Design review of a minibinder against a PepSY-like domain

A loop phenylalanine stands out among the many acidic side chains of this site. It belongs to the target, a putative beta-lactamase-inhibitor-like PepSY-like domain-containing protein from Bacteroidaceae. All structures and binding outcomes here are predicted, not measured.

Target sequence: MIKIKFSILAVMLMTAFFSFSSCSDDDDTYLPPNQAIISALNQLYPGVKNIEWEQKGVYYVADCWVGNDELDVWFDANANWIMTEMDIFFENLPTAVSTAYQEGNYANWVIDDLTKLTFPQKPEEFVFEVQQGGQERALYYSEYGGLLREKDISDTDNTHWPDIS

Starting binder, 72 residues: NYYYYYYYYYNYLLNKQYYPLYKGMLERVKEKIKEFEESGGGDPFLMRQYKRRERLDKLLFDYYERYLEAHQ

Here is the predicted structure of the unmutated complex.
């Protein structure tokens, strides 16, 4: 664990660290604040690529790719992973979730977006953005089909962020 | 075999449901993108999310359109 692990891990971290420290201008948003956040992303998602960092309020968001999946990976300033958001298809929903939606009060509403939220310390959630008559709502389901919460998003941007902590 | 027929028919019905779904989702996200651009822009994060949704909806719309044409 000590010297051999340190040497290999330190080289990988310092390579990522130097690459990040050398790029000071890419976005018009913000440079990521430190190497800890970059390291946390690479440890969480080995093989992550095409990383673009954005600042959203107090959070740092990596728009990145793992394989063919595009992810938004959210960190706080202390490099804590907050959540991962991914757009999905209706076909990707657990059957319990699609059934619960189709049997629920919003079954006749129009679906605008479907996303999966992944968290460090709790089960994943599936989110429907639905609309009818100028009203927009976000519906959060557990993987077992429980409707956990709803939000009125009619007067906000369609950014669902972070509804945790 | 009756079980294969039932499975095929069920999957056919699901595909008929998905074409209107993704056609509608694609049309609406395109409309949101147009409105965002006409307003002079705003949150670039939101525009990126719209563009991502658009790419995905178009992929599924094109798939189900071809599926329905092939199974008419």
């Amino acid at each position: 664990m000590i010297k051999i692990k340190f040497s290999i891990l330190a080289v990988m971290l310092m390579t990522a660290f130097f690459s990040f420290s050398s790029c000071s201008d890419d976005d018009d948003t913000y440079l990521p604040p430190n190497q800890a956040i970059i390291s946390a992303l690479n440890q969480l998602y080995p093989g992550v690529k095409n990383i673009e960092w954005e600042q959203k309020g107090v959070y740092y968001v990596a728009d990145c790719w793992v394989g063919n999946d595009e992810l938004d990976v959210w960190f706080d300033a202390n490099a804590n992973w907050i959540m991962t958001e991914m757009d999905i298809f209706f076909e990707n929903l657990p059957t319990a979730v699609s059934t619960a939606y189709q049997e629920g009060n919003y079954a006749n509403w129009v679906i605008d977006d479907l996303t999966k939220l992944t968290f460090p310390q709790k089960p994943e959630e599936f989110v429907f953005e639905v609309q009818q008559g100028g009203q927009e709502r976000a519906l959060y389901y557990s993987e077992y089909g429980g409707l956990l919460r709803e939000k009125d998003i009619s007067d906000t941007d369609n950014t669902h962020w972070p509804d945790i902590s | 075999n009756y079980y294969y027929y039932y499975y095929y028919y069920y999957n056919y019905l699901l595909n008929k449901q998905y074409y209107p779904l993704y056609k509608g989702m694609l049309e609406r996200v395109k409309e949101k993108i147009k409105e965002f651009e006409e307003s002079g822009g705003g949150d670039p994060f939101l525009m990126r999310q719209y563009k991502r949704r658009e790419r995905l909806d178009k992929l599924l719309f094109d798939y189900y359109e071809r599926y329905l044409e092939a199974h008419q």

That phenylalanine, Phe89, meets binder Tyr22, Leu56 and Leu60. The binder's first helix covers target Phe90, Glu91 and Ile111. Its second sets Phe45 against target Val61 and Trp74 and points arginines at the acidic strands. Each variant is made from the best design so far, called the template.

Carrying F36L/P44K/Q49I, the binder is predicted to attach more firmly, and this becomes the template. Gln49, on the second helix, only grazes target Asp72, Glu85 and their neighbours, whereas isoleucine rests against target His160. Positions 36 and 44 make no lasting contact, so the nonpolar packing is a likely, though unisolated, cause.

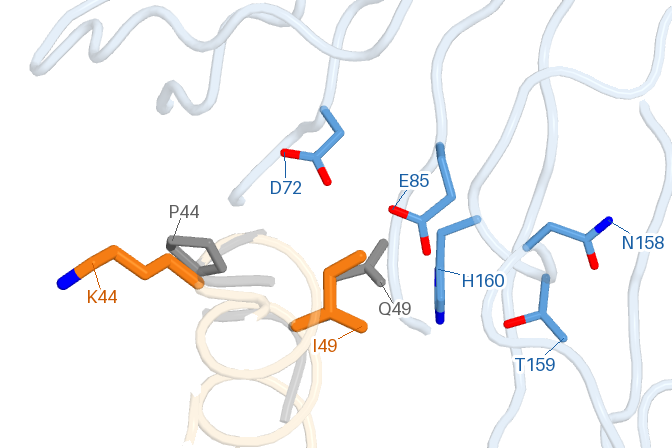
Q49I and P44K with target Asp72, Glu85 and His160, old side chains in gray, new ones in orange and target residues in blue. Dashes in these pictures mark polar contacts in a single prediction; the text follows the consensus of the predictions, so the two can differ.

One would expect Y22A/R48F/L56F to bind far more weakly than the template. No reliable pose emerges. The mutations remove Tyr22, which hydrogen-bonds to target Glu91 and the Phe90 backbone, and Arg48, which pairs with target Glu54, Asp63 and Asp72. Neither replacement can supply those bonds, and Phe56 may crowd target Phe89.

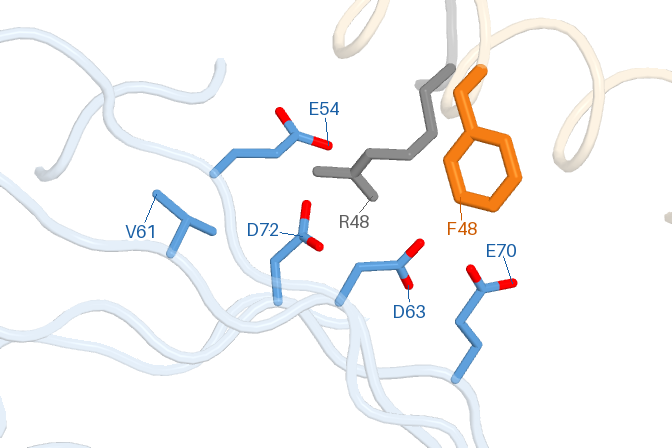
R48F laid onto the earlier pose, with target Glu54, Asp63 and Asp72.

With G42K/D57Y/L60K in place, modelled binding improves, and all three mutations are carried forward. Tyr57 reaches target Phe89 and Asp113, where aspartate makes no stable contact. Lys60 keeps leucine's contact with Phe89 and adds a salt bridge to target Glu91, while position 42 stays free. The pose shifts, and binder Arg53 trades backbone hydrogen bonds for a salt bridge to target Asp87. Added positive charge probably suits this acidic surface.

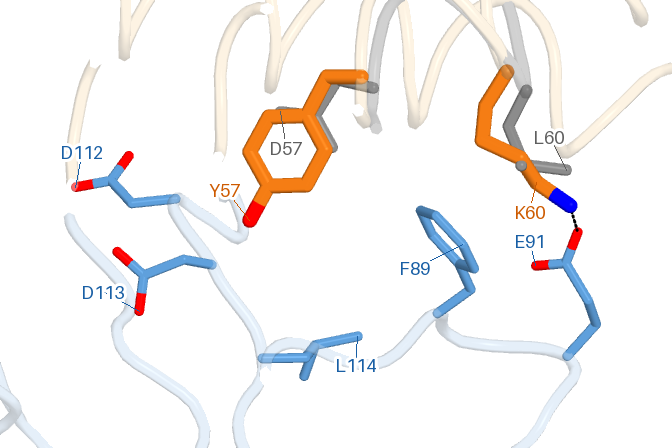
L60K and D57Y with target Phe89, Glu91 and Asp113.

Carrying L13N/Y18L/L59M, the binder is predicted to attach about as firmly, so the template stays. Leucine at 18 covers target Phe90 and Glu91 as tyrosine does, suggesting the ring is dispensable. Met59 reaches target Phe89 without evident benefit, and position 13 remains off the interface.

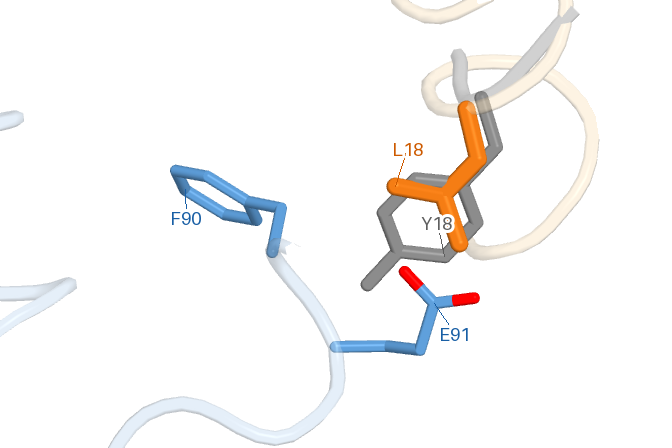
Y18L with target Phe90 and Glu91.

One would expect Y4S/N11M/Q72G to bind about as tightly as the template, which is retained. None of these positions holds the target before or after. Binder Phe45 and Leu46 pick up target Trp161, to no apparent advantage.

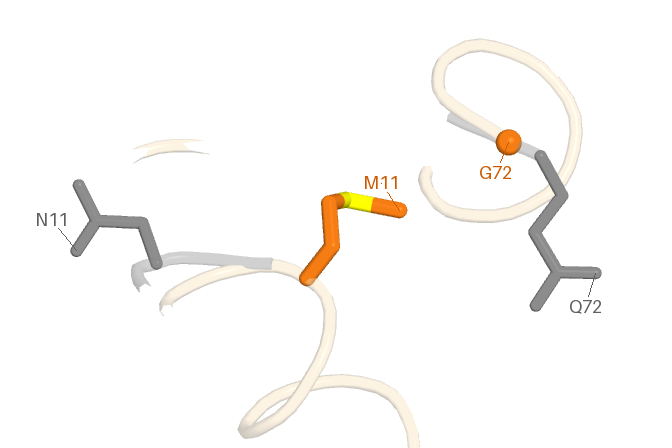
N11M and Q72G, with the old binder laid onto the new pose and no target residue close enough to draw.

With K44E/I49W/Y57F in place, modelled binding is far worse. The binder docks differently, with Trp49 against target Phe89, Phe90 and Ile111 instead of His160, perhaps because it is too bulky for isoleucine's place. Glu44 loses lysine's contact with target Asp28, which may repel it, and Phe57 keeps target Phe89 but loses Asp113.

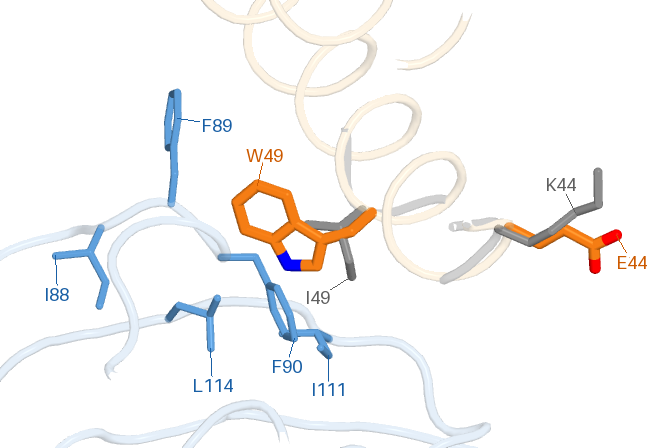
I49W and K44E with target Phe89, Phe90 and Ile111, the old binder laid onto the new pose.

Carrying I49V/R52S/R55P, the binder is predicted to attach far less firmly, with no dependable pose. Serine cannot replace the salt bridges from Arg52 to target Asp72 and Asp87, and valine offers target His160 less surface. Arg55 only brushes target Glu70, but proline there could disrupt the second helix.

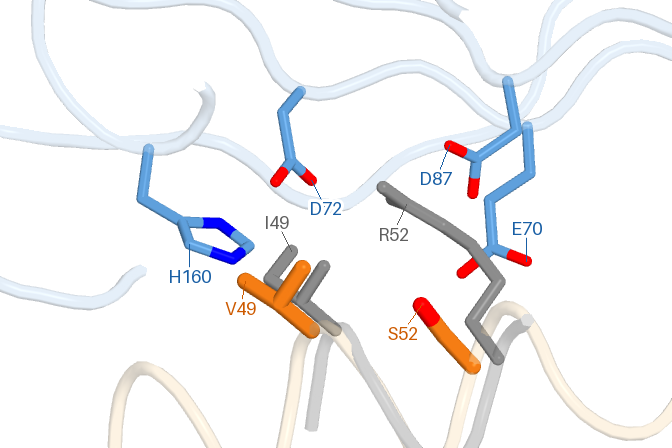
R52S and I49V laid onto the earlier pose, with target Asp72, Asp87 and His160.

One would expect Y18L/G24L/S39A to bind about as tightly as the template, and it is not adopted. Leu18 again preserves contact with target Phe90 and Glu91, Leu24 grazes target Val110, and position 39 stays clear. Binder Arg28 exchanges its hydrogen bond to the target Ile111 backbone for a salt bridge to Glu136, possibly an even trade.

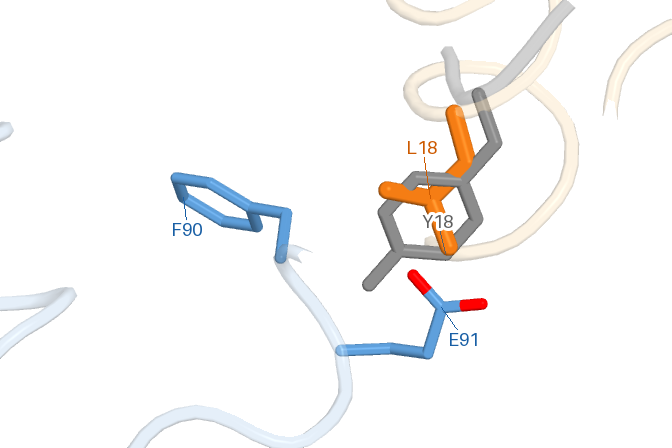
Y18L beside target Phe90 and Glu91.

With L21F/R28K/F45Y in place, computed binding is much poorer. Phe21 keeps leucine's partners, but Lys28 lacks arginine's bonds to target Ile111 and Asp112. Of the target patch around Phe45 (Glu54, Lys56, Val61, Trp74 and His160), tyrosine retains only Lys56, so its hydroxyl may fit badly. The pose shifts, and binder Met25 loses its contacts too.

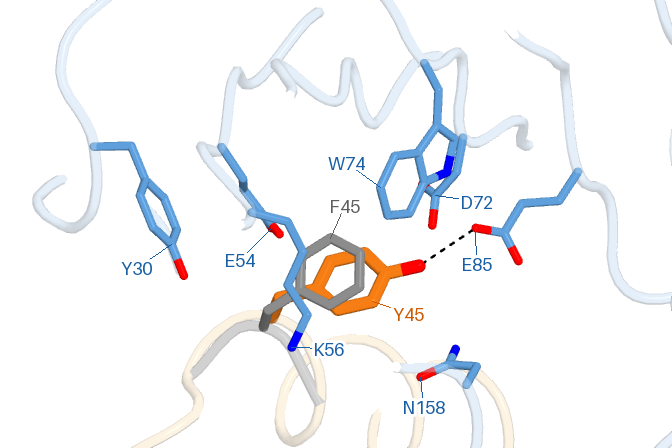
F45Y with target Glu54, Lys56 and Trp74, the old binder laid onto the new pose.

Carrying F45I/R55Y/Y64F, the binder is predicted to hold far less firmly. Ile45 keeps target Glu54 and Val61 but misses Lys56, Trp74 and His160, and Phe64 lacks the hydroxyl that bonds to target Glu91. Binder Arg48 also lets go of target Asp72. New contacts from Tyr55 to target Val11 and Met14 apparently do not compensate.

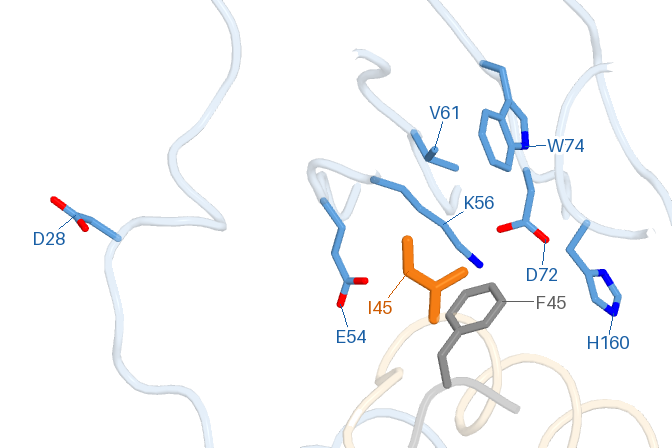
F45I with target Val61, Trp74 and His160.

One would expect D43E/F45M/R53A to bind far more weakly than the template. In a shifted pose, the binder's loop loses its salt bridge from position 43 to target Lys56, although the charge is conserved. Met45 reaches only target Glu54 and Lys56, and Ala53 gives up arginine's pairing with target Glu85, Asp87 and Asp113. Any of these could contribute.

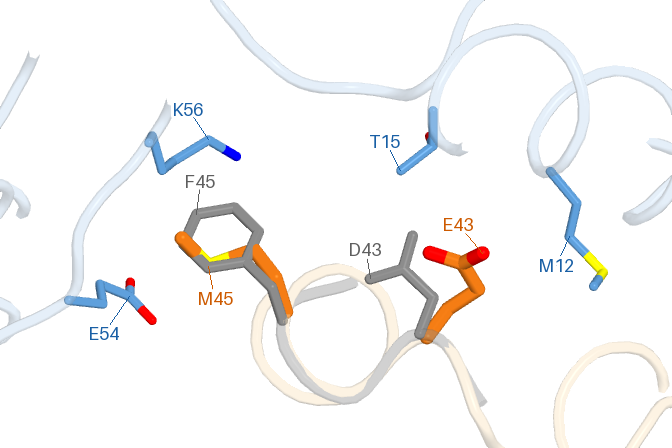
F45M and D43E with target Glu54 and Lys56, the old binder laid onto the new pose.

With D43F/Y57E/K60V in place, modelled binding is far worse and the pose is uncertain. The side chains that bridge to target Lys56 and Glu91 are gone. Glu57 would also replace a ring with a negative charge beside target Asp113, probably causing repulsion.

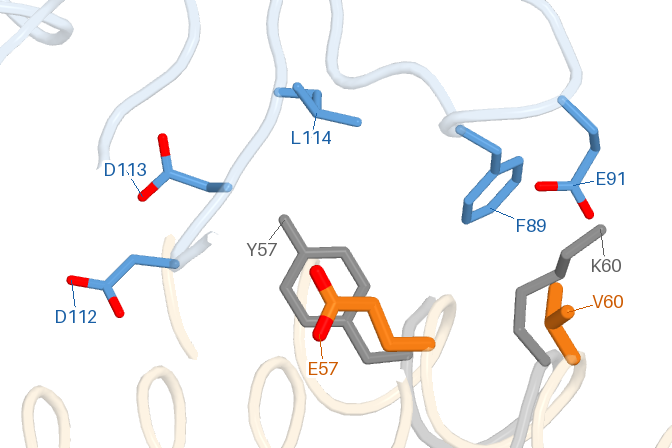
K60V and Y57E laid onto the earlier pose, with target Phe89, Glu91 and Asp113.

Carrying L56A/K60L/Y64F, the binder is predicted to attach less firmly. Ala56 and Leu60 still touch target Phe89 as the pose shifts, but position 56 loses target Asp87. Neither 60 nor 64 now bonds to target Glu91, which suggests that polar partners for this acid add to the packing around Phe89.

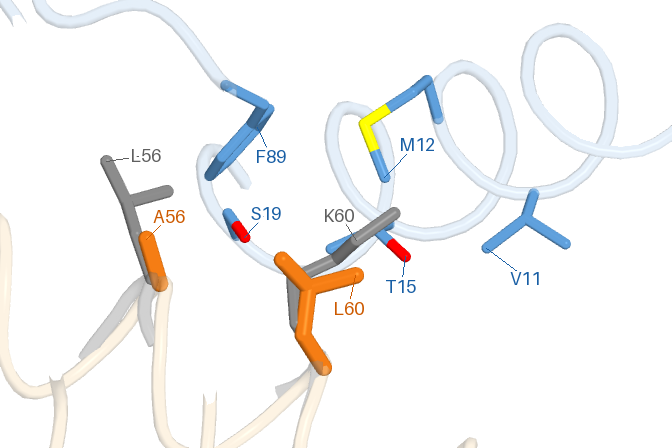
K60L and L56A with target Met12, Thr15 and Phe89, the old binder laid onto the new pose.

One would expect Y18P/L21Y/R53Q to bind much more weakly than the template. The binder sits differently, with positions 18 and 21 away from target Phe90. Gln53 hydrogen-bonds to the target Ile111 backbone in place of arginine's salt bridges. Since leucine is tolerated at 18, any harm there more likely reflects proline distorting the helix than loss of the ring.

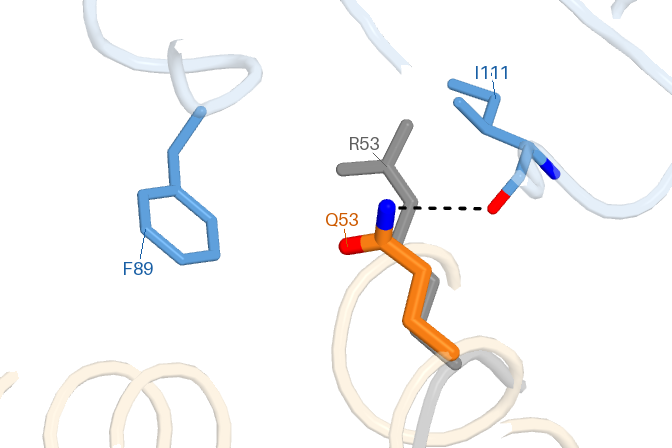
R53Q with target Phe89 and Ile111, the old binder laid onto the new pose.

With K42H/F45H/I49H in place, computed binding is worse. The pose shifts, and His45 hydrogen-bonds to target Glu54 but leaves the rest of phenylalanine's patch. His49 loses target His160 and only skims Asp72, while position 42 remains free. Histidine may be too polar to replace these hydrophobic residues.

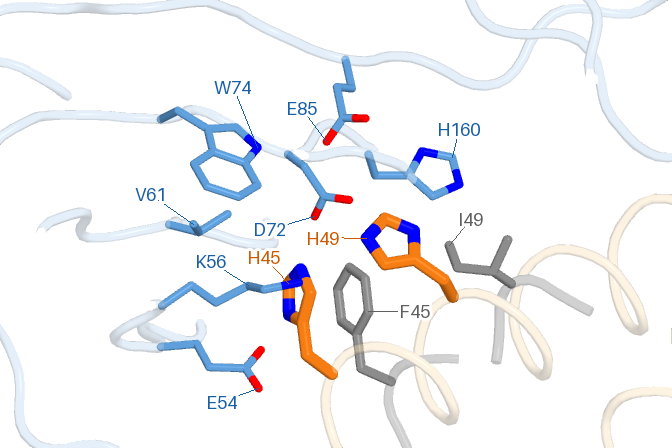
F45H and I49H with target Glu54, Trp74 and His160.

Carrying M25F/F45K/R52H, the binder is predicted to attach far less firmly. Without a trustworthy pose, only the old contacts offer clues. Lys45 would bring charge against target Val61 and Trp74, the shorter, mostly neutral His52 would pair poorly with target Asp72 and Asp87, and Phe25 may not fit methionine's place on target Ile111.

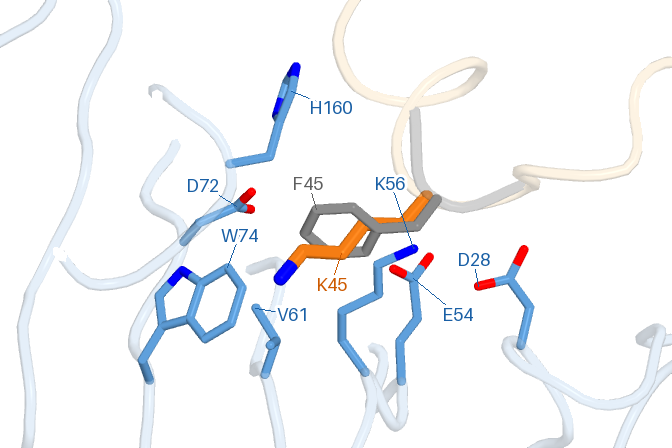
F45K laid onto the earlier pose, with target Lys56, Val61 and Trp74.

The best design overall carries F36L/G42K/P44K/Q49I/D57Y/L60K. It has a confidently modelled interface and is predicted to bind better than the start.

Final binder: NYYYYYYYYYNYLLNKQYYPLYKGMLERVKEKIKELEESGGKDKFLMRIYKRRERLYKLKFDYYERYLEAHQ

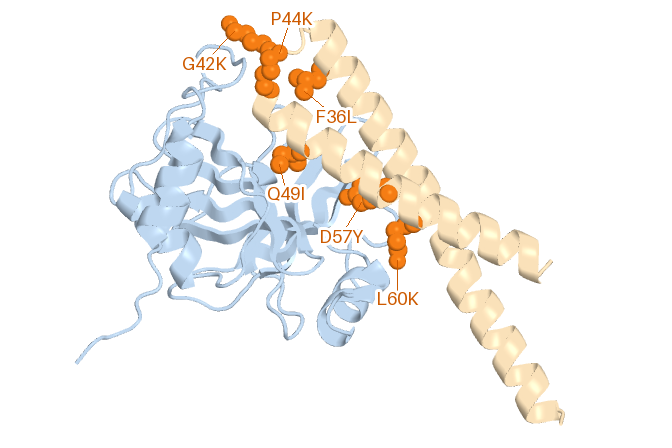
The final complex, with the target pale blue, the binder pale orange and side chains that differ from the start as orange spheres.

The predictions favor a binder that covers two hydrophobic patches and supplies positive charge to the acids around them, though mutations always come in groups here, so individual roles are inferred. One patch, target Val61, Trp74 and His160, takes binder Phe45 and Ile49, and every variant replacing either fares worse. The other, target Phe89, Phe90 and Ile111, takes binder Leu21, Tyr22, Met25, Leu56 and Tyr57, with tyrosine or leucine at 18.

Among polar contacts, they favor binder arginines at 28, 48, 52 and 53 facing the acidic strands, Asp43 opposite target Lys56, and Lys60 with Tyr22 and Tyr64 around target Glu91. They argue against removing these pairings, placing acids at binder 44 or 57, putting a bulky ring at 49, or introducing proline into either helix.